Designing an antibody Fv against DNA polymerase III subunit beta

How can an antibody hold a surface where charged and oily side chains lie close together? This largely helical site on DNA polymerase III subunit beta, from a Rhodospirillales bacterium, mixes many acidic groups with aromatic and aliphatic ones. Covering the oily parts is generally favorable, but a charge that loses its water needs another partner.

Target sequence: MHRNDVIHALREHTADIQDFGALSMNLFGSVAHDEAGHDSDIDLFIDYAPDGEFTVIELLQLKRYLADVLGTEVDLTTRDGLHPLLRDEIIQSAVKVF

Starting Fv: VH: EVQLVESGGGLIQPGGSLRLSCAASGFTIEDVSMSWVRQAPGKGLEWVSVIHWDDQTRYADSVKGRFTISRDNSKNTLYLQMSSLRAEDTAVYYCARIKRFIFDYWGQGTMVTVSS VL: DIQMTQSPFTLSASVGDRVTITCRASQSTFTPLNWYQQKPGKAPKLLIYATMFNASGVPSRFSGSESGTDFTLTISSLQPEDFATYYCQQRPPYSYTFGQGTKVEIK

All structures and binding effects here are computed, not measured. Binder residues carry HC or LC for the heavy or light chain, and unprefixed residues are the target's. Numbering runs sequentially along each chain, without an antibody numbering scheme. Each round edits the parent sequence, the best design so far, and is compared with it.

In the starting Fv, HC K99 has no steady partner, HC F101 rests against D16, F20 and Y65, and LC R91 hydrogen-bonds to Q61. Would HC K99→S, HC F101→L and LC R91→K together hurt binding? Yes, they are predicted to hurt. The variant cannot be placed reliably on the target. Losing the aromatic ring may matter, but the edits cannot be separated.

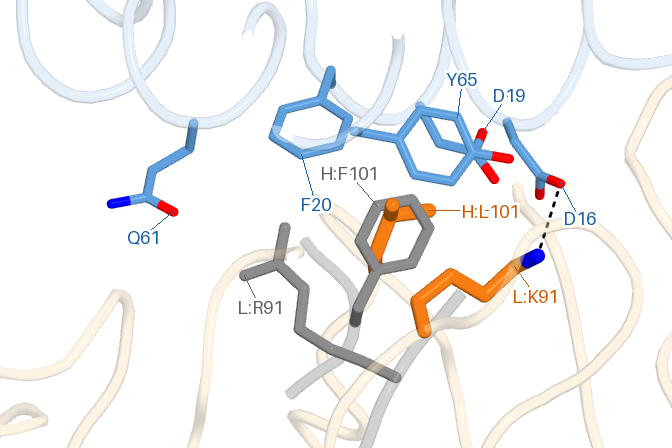
HC F101→L and LC R91→K near D16, F20, Q61 and Y65, with old side chains gray, new ones orange and target residues blue. In every panel, a dashed line is a polar contact in that particular model; the text goes by what most predictions agree on, which may be fewer bonds.

HC S33, in CDR-H1, only grazes D19. True or false: HC S33→F would favor binding? False; it is predicted to disfavor binding. No dependable complex emerges, so contacts cannot explain why the ring fares poorly in this parent sequence.

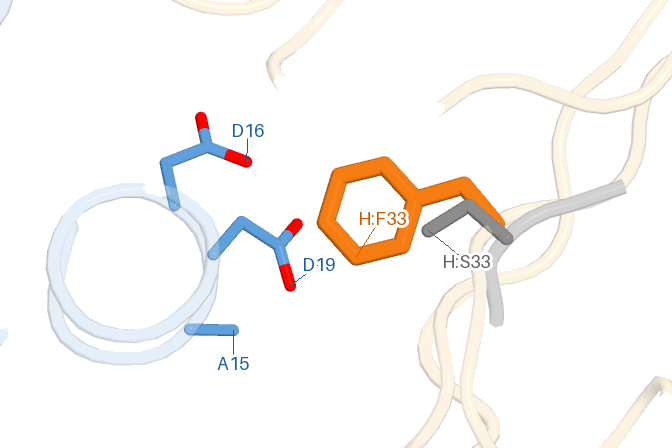
HC S33→F overlaid on the parent's pose beside A15, D16 and D19.

HC R100 forms a salt bridge with E58, hydrogen-bonds to the backbone of D19 and E53, and leans on F20. LC R91 bonds to Q61, and LC P92 brushes D16 and Y65. Any binding penalty from HC R100→W, LC R91→Y and LC P92→H? Yes, a penalty is predicted, and the binding geometry is uncertain. Trading arginines for neutral rings plausibly weakens attraction to this acidic site.

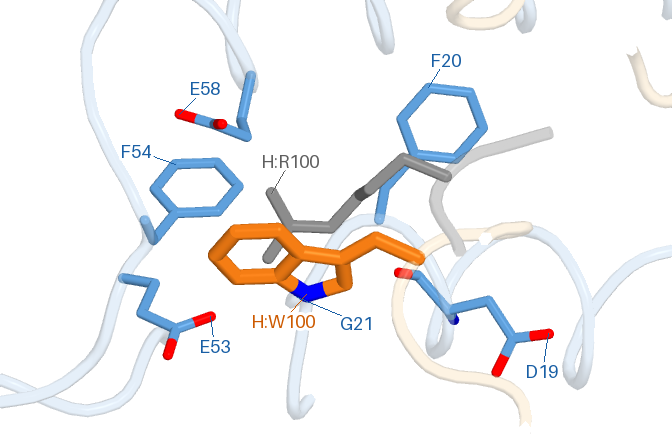
HC R100→W with D19, F20, E53 and E58.

LC F30, in CDR-L1, lies across R64, A67, D68 and E73 while its backbone hydrogen-bonds to R64 and D68. What would LC F30→G do to target engagement? Weaker engagement is predicted, with no clear docking arrangement. Glycine removes the ring's broad surface and may also loosen the backbone that makes those bonds.

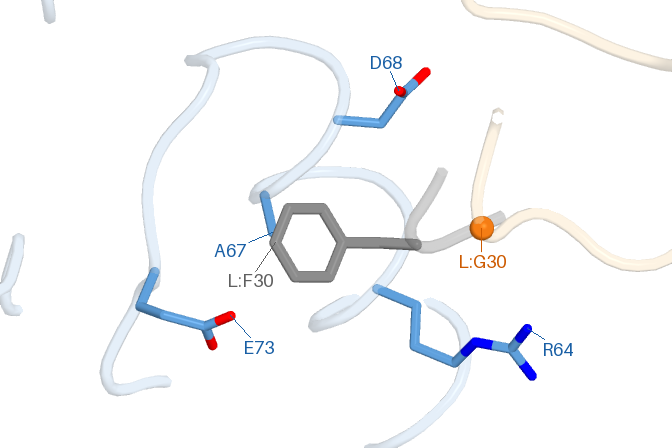
LC F30→G with R64, A67, D68 and E73.

In the same loop, LC P32 sits against R64. Would LC P32→G hurt how the binder sticks? Yes, it is expected to hurt. The new contacts are unresolved, but swapping the most constrained residue for the most flexible could make the loop costlier to order.

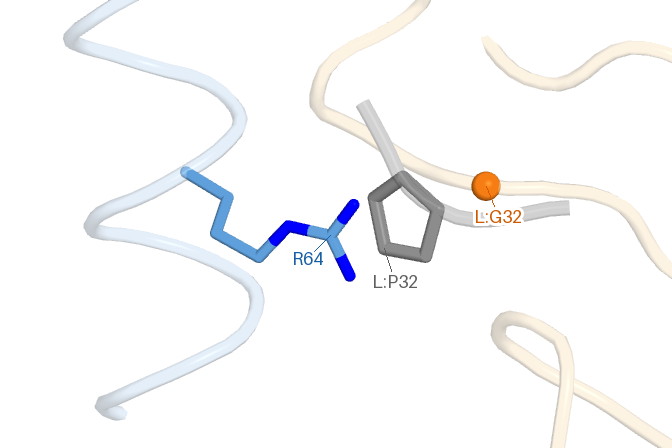
LC P32→G beside R64.

LC F30 covers the patch around A67, LC R91 bonds to Q61, and LC P93 nestles against Y65, D68 and V69. True or false: LC F30→L, LC R91→I and LC P93→S would favor binding? False; computed binding worsens. Without a trustworthy structure, reduced packing and the lost positive charge are only possible explanations.

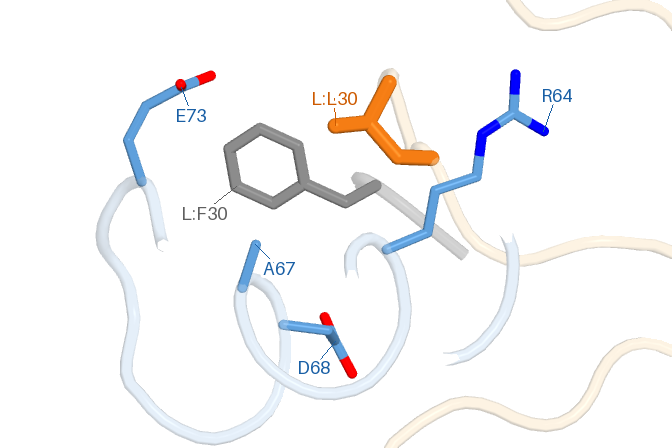
LC F30→L with R64, A67, D68 and E73.

HC S33 skims D19, LC P32 meets R64, and LC Y94 both touches and hydrogen-bonds to D68. Any penalty from HC S33→D, LC P32→K and LC Y94→W? Yes, a predicted one, and the Fv's placement is doubtful. Like charges may be involved, since the parent's pose would put aspartate near D19 and lysine near R64. Tryptophan also lacks tyrosine's hydroxyl.

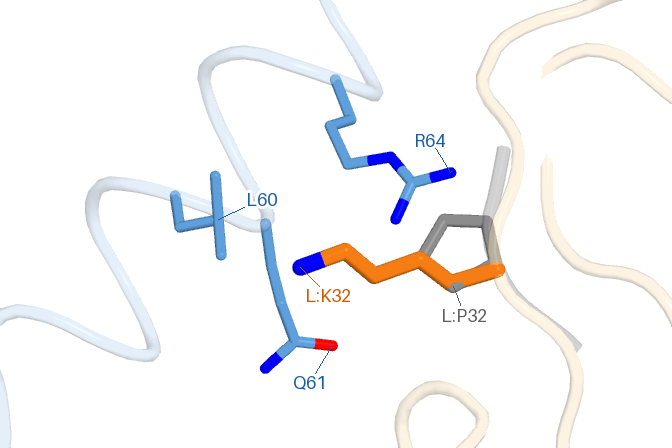
LC P32→K overlaid on the parent's pose near L60, Q61 and R64.

HC F101 contacts D16, F20 and Y65, and LC Y94 engages D68. What follows for engagement from HC F101→L with LC Y94→M? It probably weakens, according to the prediction, which settles on no reliable complex. Both edits replace flat rings with nonaromatic chains, and either could be responsible.

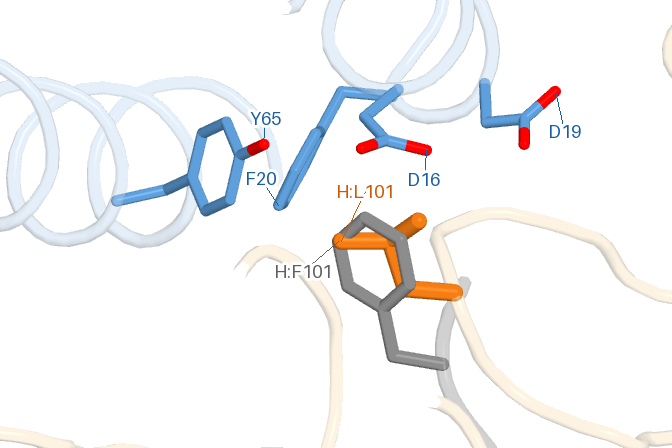
HC F101→L with D16, D19, F20 and Y65.

HC Q56 just reaches A15, while LC F30 spans R64, A67, D68 and E73. Would HC Q56→N and LC F30→Y hurt binding? Yes, they are predicted to. The chemical changes are small, a shorter amide and an added hydroxyl, and the uncertain structure leaves the loss unexplained.

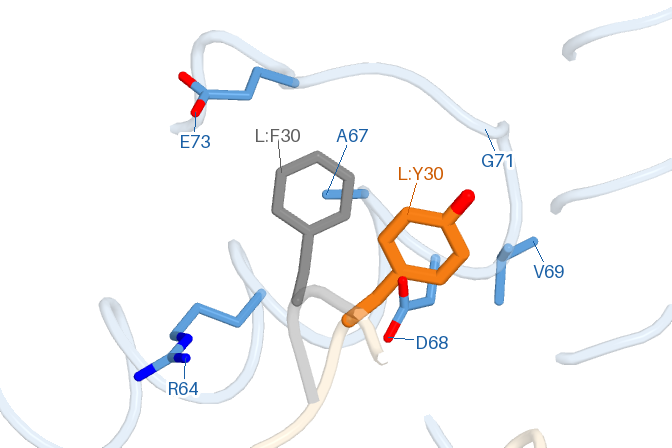
LC F30→Y overlaid on the parent's pose near R64, A67, D68 and E73.

The parent sequence is still the starting Fv, with LC P32 against R64. Any binding penalty from LC P32→A? None; it brings a large predicted bonus and is carried forward. Alanine only grazes Q61 and R64, but contacts shift elsewhere. LC F30 reaches T72, LC T31 trades a side-chain hydrogen bond to D68 for a backbone one to R64, and HC W53 bonds to the backbone of A15. Alanine may let the loop settle differently than proline does, without glycine's floppiness.

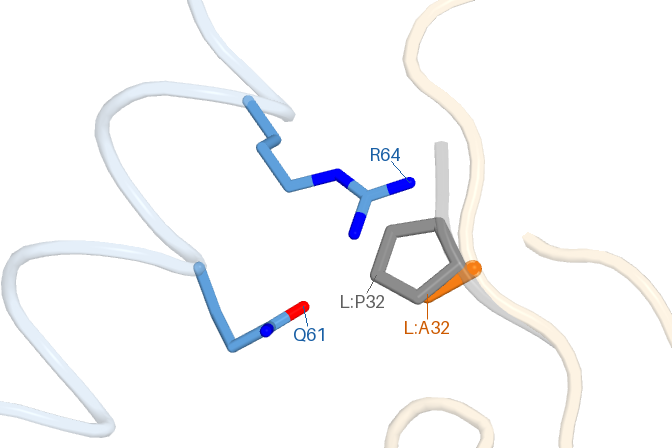
LC P32→A with Q61 and R64.

HC W53 now lies on A15 and Q18, LC R91 touches Y65 close to the like-charged R64, and LC P93 meets Y65, D68 and V69. True or false: HC W53→S, LC R91→N and LC P93→S would favor binding? False; predicted binding is far worse, with no well-defined pose. Lost packing on both chains may outweigh any relief of charge repulsion.

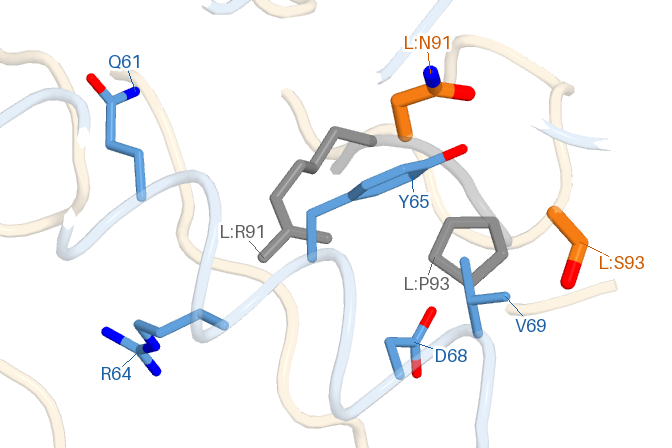
LC P93→S and LC R91→N with Q61, R64, Y65, D68 and V69.

HC D54, in CDR-H2, rests on A15. What would HC D54→Y do to engagement? Much weaker engagement is predicted. The contacts cannot be read with confidence, though tyrosine may be too bulky here, or the aspartate may help shape its loop.

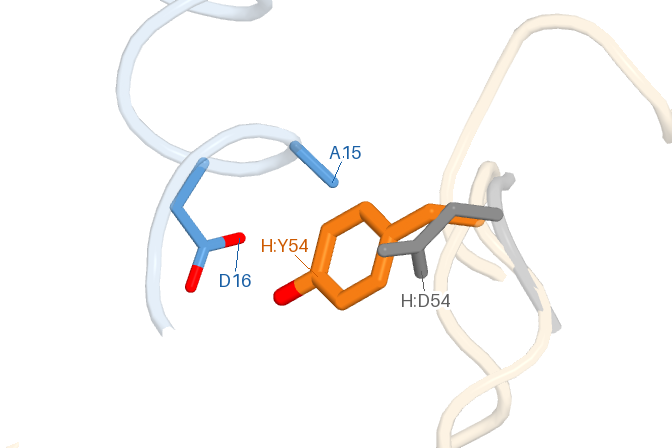
HC D54→Y overlaid on the parent's pose beside A15 and D16.

HC K99 hardly reaches D19, and LC R91 remains on Y65 near R64. Would HC K99→R with LC R91→K hurt binding? No, the pair is predicted to help, and both edits enter the parent sequence. HC R99 forms a salt bridge with E53, and LC K91 forms one with D16 while staying on Y65. HC H52 and HC R58 join the interface and LC T31 regains its bond to D68, although HC W53, HC D54 and LC F30 give up some contact. Better charge pairing is the likely reason, but neither edit is tested alone.

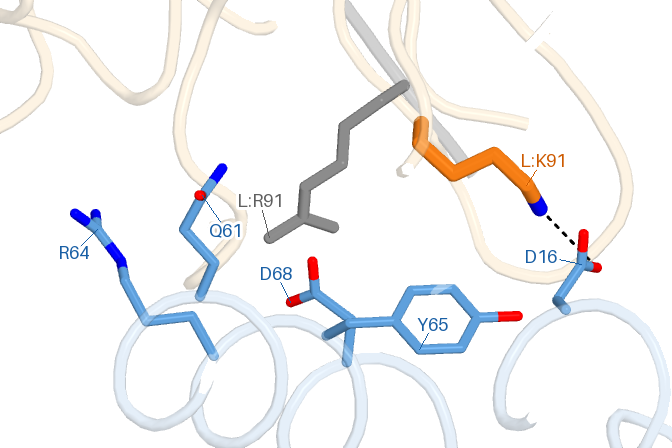
LC R91→K with D16, Q61, R64, Y65 and D68.

HC R99 pairs with E53, LC T31 bonds to D68 through backbone and side chain, and LC P93 presses on D68 and V69. True or false: HC R99→K, LC T31→Q and LC P93→T would favor binding? False; they are predicted to disfavor it strongly. Yet HC K99 keeps the salt bridge, LC T93 keeps proline's contacts, and LC Q31 touches Y65 and still bonds to D68. The backbone bond from LC position 31 to D68 disappears, which may contribute, but the contacts hardly explain so large a drop.

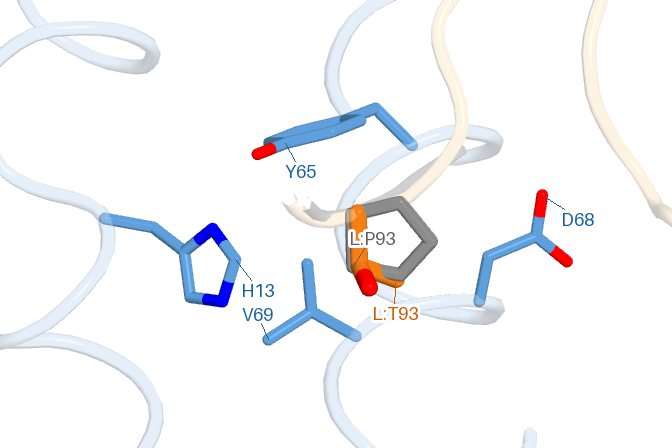
LC P93→T with H13, Y65, D68 and V69.

Besides touching D68 and V69, LC P93 hydrogen-bonds through its backbone to H13 and Y65. Any penalty from LC P93→A alone? Yes, modelled binding suffers. Alanine keeps those bonds and adds one to D68, but no longer packs against that residue. Elsewhere LC T29 loses D68, LC F30 loses A67, and HC R100 stops packing on E58. Proline's ring probably supplies both surface and a useful shape for CDR-L3.

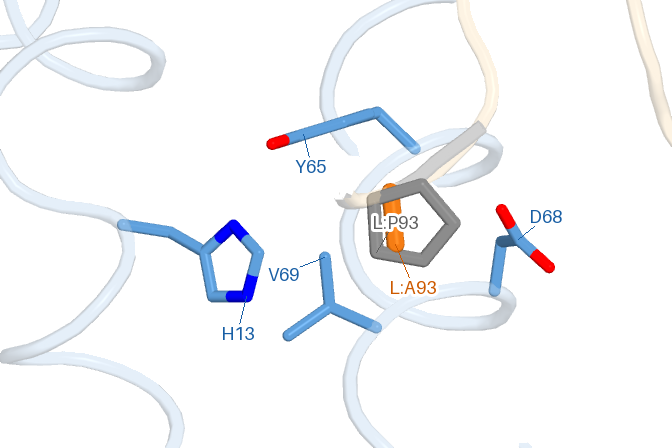
LC P93→A with H13, Y65, D68 and V69.

HC S33 and HC D54 lightly touch D19 and A15 respectively, while HC F101 meets D16, F20 and Y65. How would engagement respond to HC S33→P, HC D54→E and HC F101→L? It is predicted to weaken. HC P33 still skims D19, HC E54 finds no steady partner, and HC L101 touches D19 and F20 but leaves D16 and Y65. HC R100 loses its hold on F20, although CDR-H2 gains contacts. Every variant carrying this leucine fares worse, which suggests, without isolating it, that the ring matters.

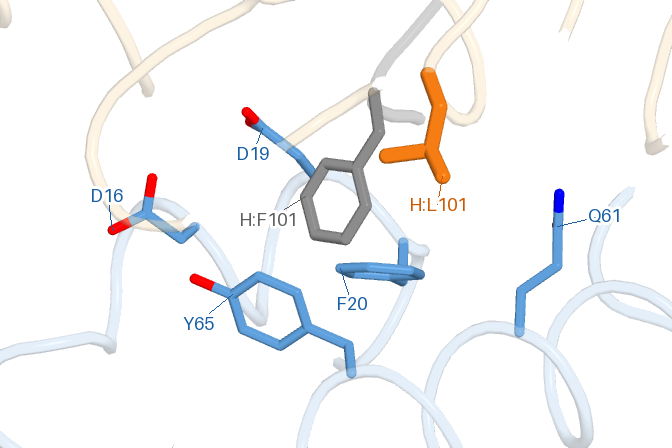
HC F101→L with D16, D19, F20, Q61 and Y65.

HC S33 still grazes D19, LC T29 hydrogen-bonds to D68, and LC P92 brushes Y65. Would HC S33→F, LC T29→S and LC P92→S hurt binding? No, they are expected to help, and all three are kept. HC F33 covers A15, D16 and D19, while HC W53 gains packing on A15 and D19 and a hydrogen bond to Q18. Both serines preserve the earlier contacts. The ring offers a tempting explanation, but alone it fares worse in the starting Fv, so any benefit seems to depend on the accompanying or intervening edits.

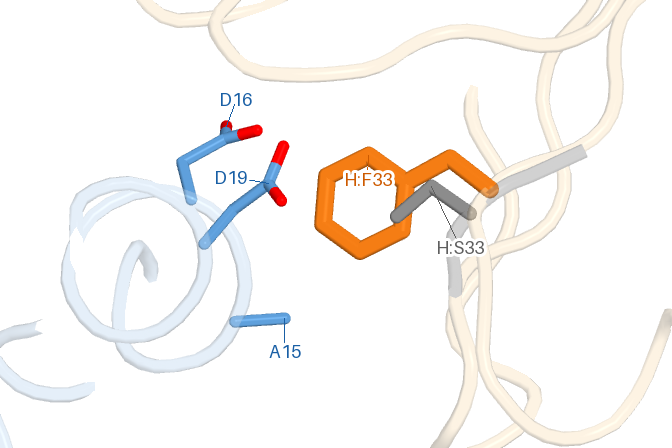
HC S33→F with A15, D16 and D19.

LC S29 hydrogen-bonds to D68. True or false: LC S29→G would favor binding? False; predicted binding is about the same, and the parent sequence keeps serine. Glycine only skims R64 and D68, LC F30 loses its backbone bond to R64, and LC K91 comes off Y65. The hydroxyl may be dispensable because neighboring residues still bond to D68.

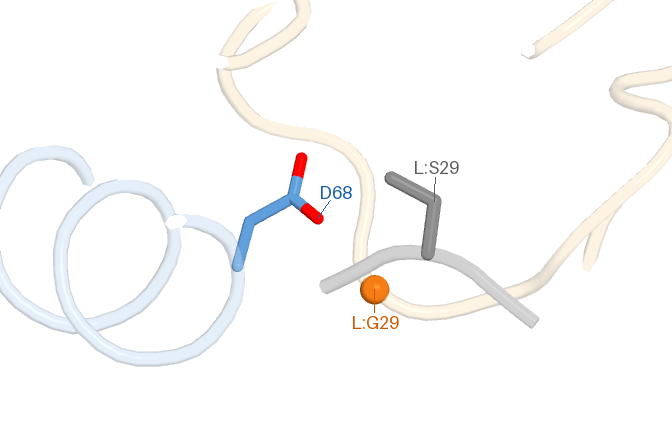
LC S29→G beside D68.

The best design overall carries HC S33→F, HC K99→R, LC T29→S, LC P32→A, LC R91→K and LC P92→S. It is predicted to bind far better than the starting Fv, and its interface is modelled with confidence.

Final Fv: VH: EVQLVESGGGLIQPGGSLRLSCAASGFTIEDVFMSWVRQAPGKGLEWVSVIHWDDQTRYADSVKGRFTISRDNSKNTLYLQMSSLRAEDTAVYYCARIRRFIFDYWGQGTMVTVSS VL: DIQMTQSPFTLSASVGDRVTITCRASQSSFTALNWYQQKPGKAPKLLIYATMFNASGVPSRFSGSESGTDFTLTISSLQPEDFATYYCQQKSPYSYTFGQGTKVEIK

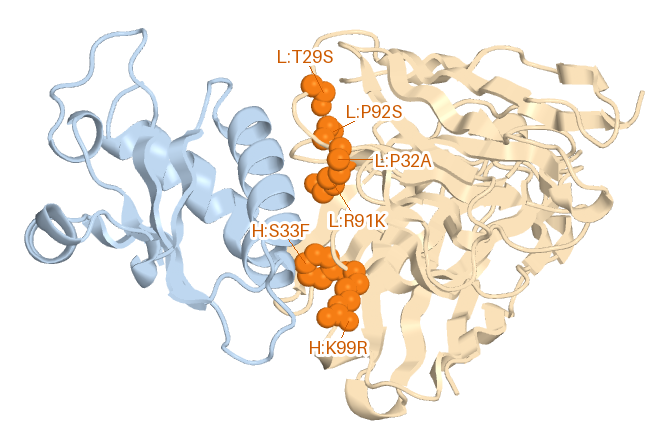
The whole final complex, with the target pale blue, the binder pale orange and side chains that differ from the start as orange spheres.

The predictions favor a binder that meets this target's acids with well-placed positive charges: HC R99 at E53, HC R100 at E58 and LC K91 at D16. The basic R64 is met in turn by LC E66 of the framework. They also favor aromatic surfaces, with HC F33 and HC W53 over A15 and D19, HC F101 against F20 and Y65, and LC F30 across R64, A67 and D68. Much of this evidence comes from combined edits, and the ring at HC position 33 appears to depend on its context.

In the light-chain loops, the predictions favor alanine at LC position 32, proline at LC position 93, and backbone hydrogen bonds from LC F30 and LC T31 to D68, while LC position 29 tolerates glycine. They argue against glycine at LC positions 30 and 32 and tyrosine at HC position 54. More tentatively, they discourage stripping the other interface rings, removing the paired positive charges, or setting like charges face to face.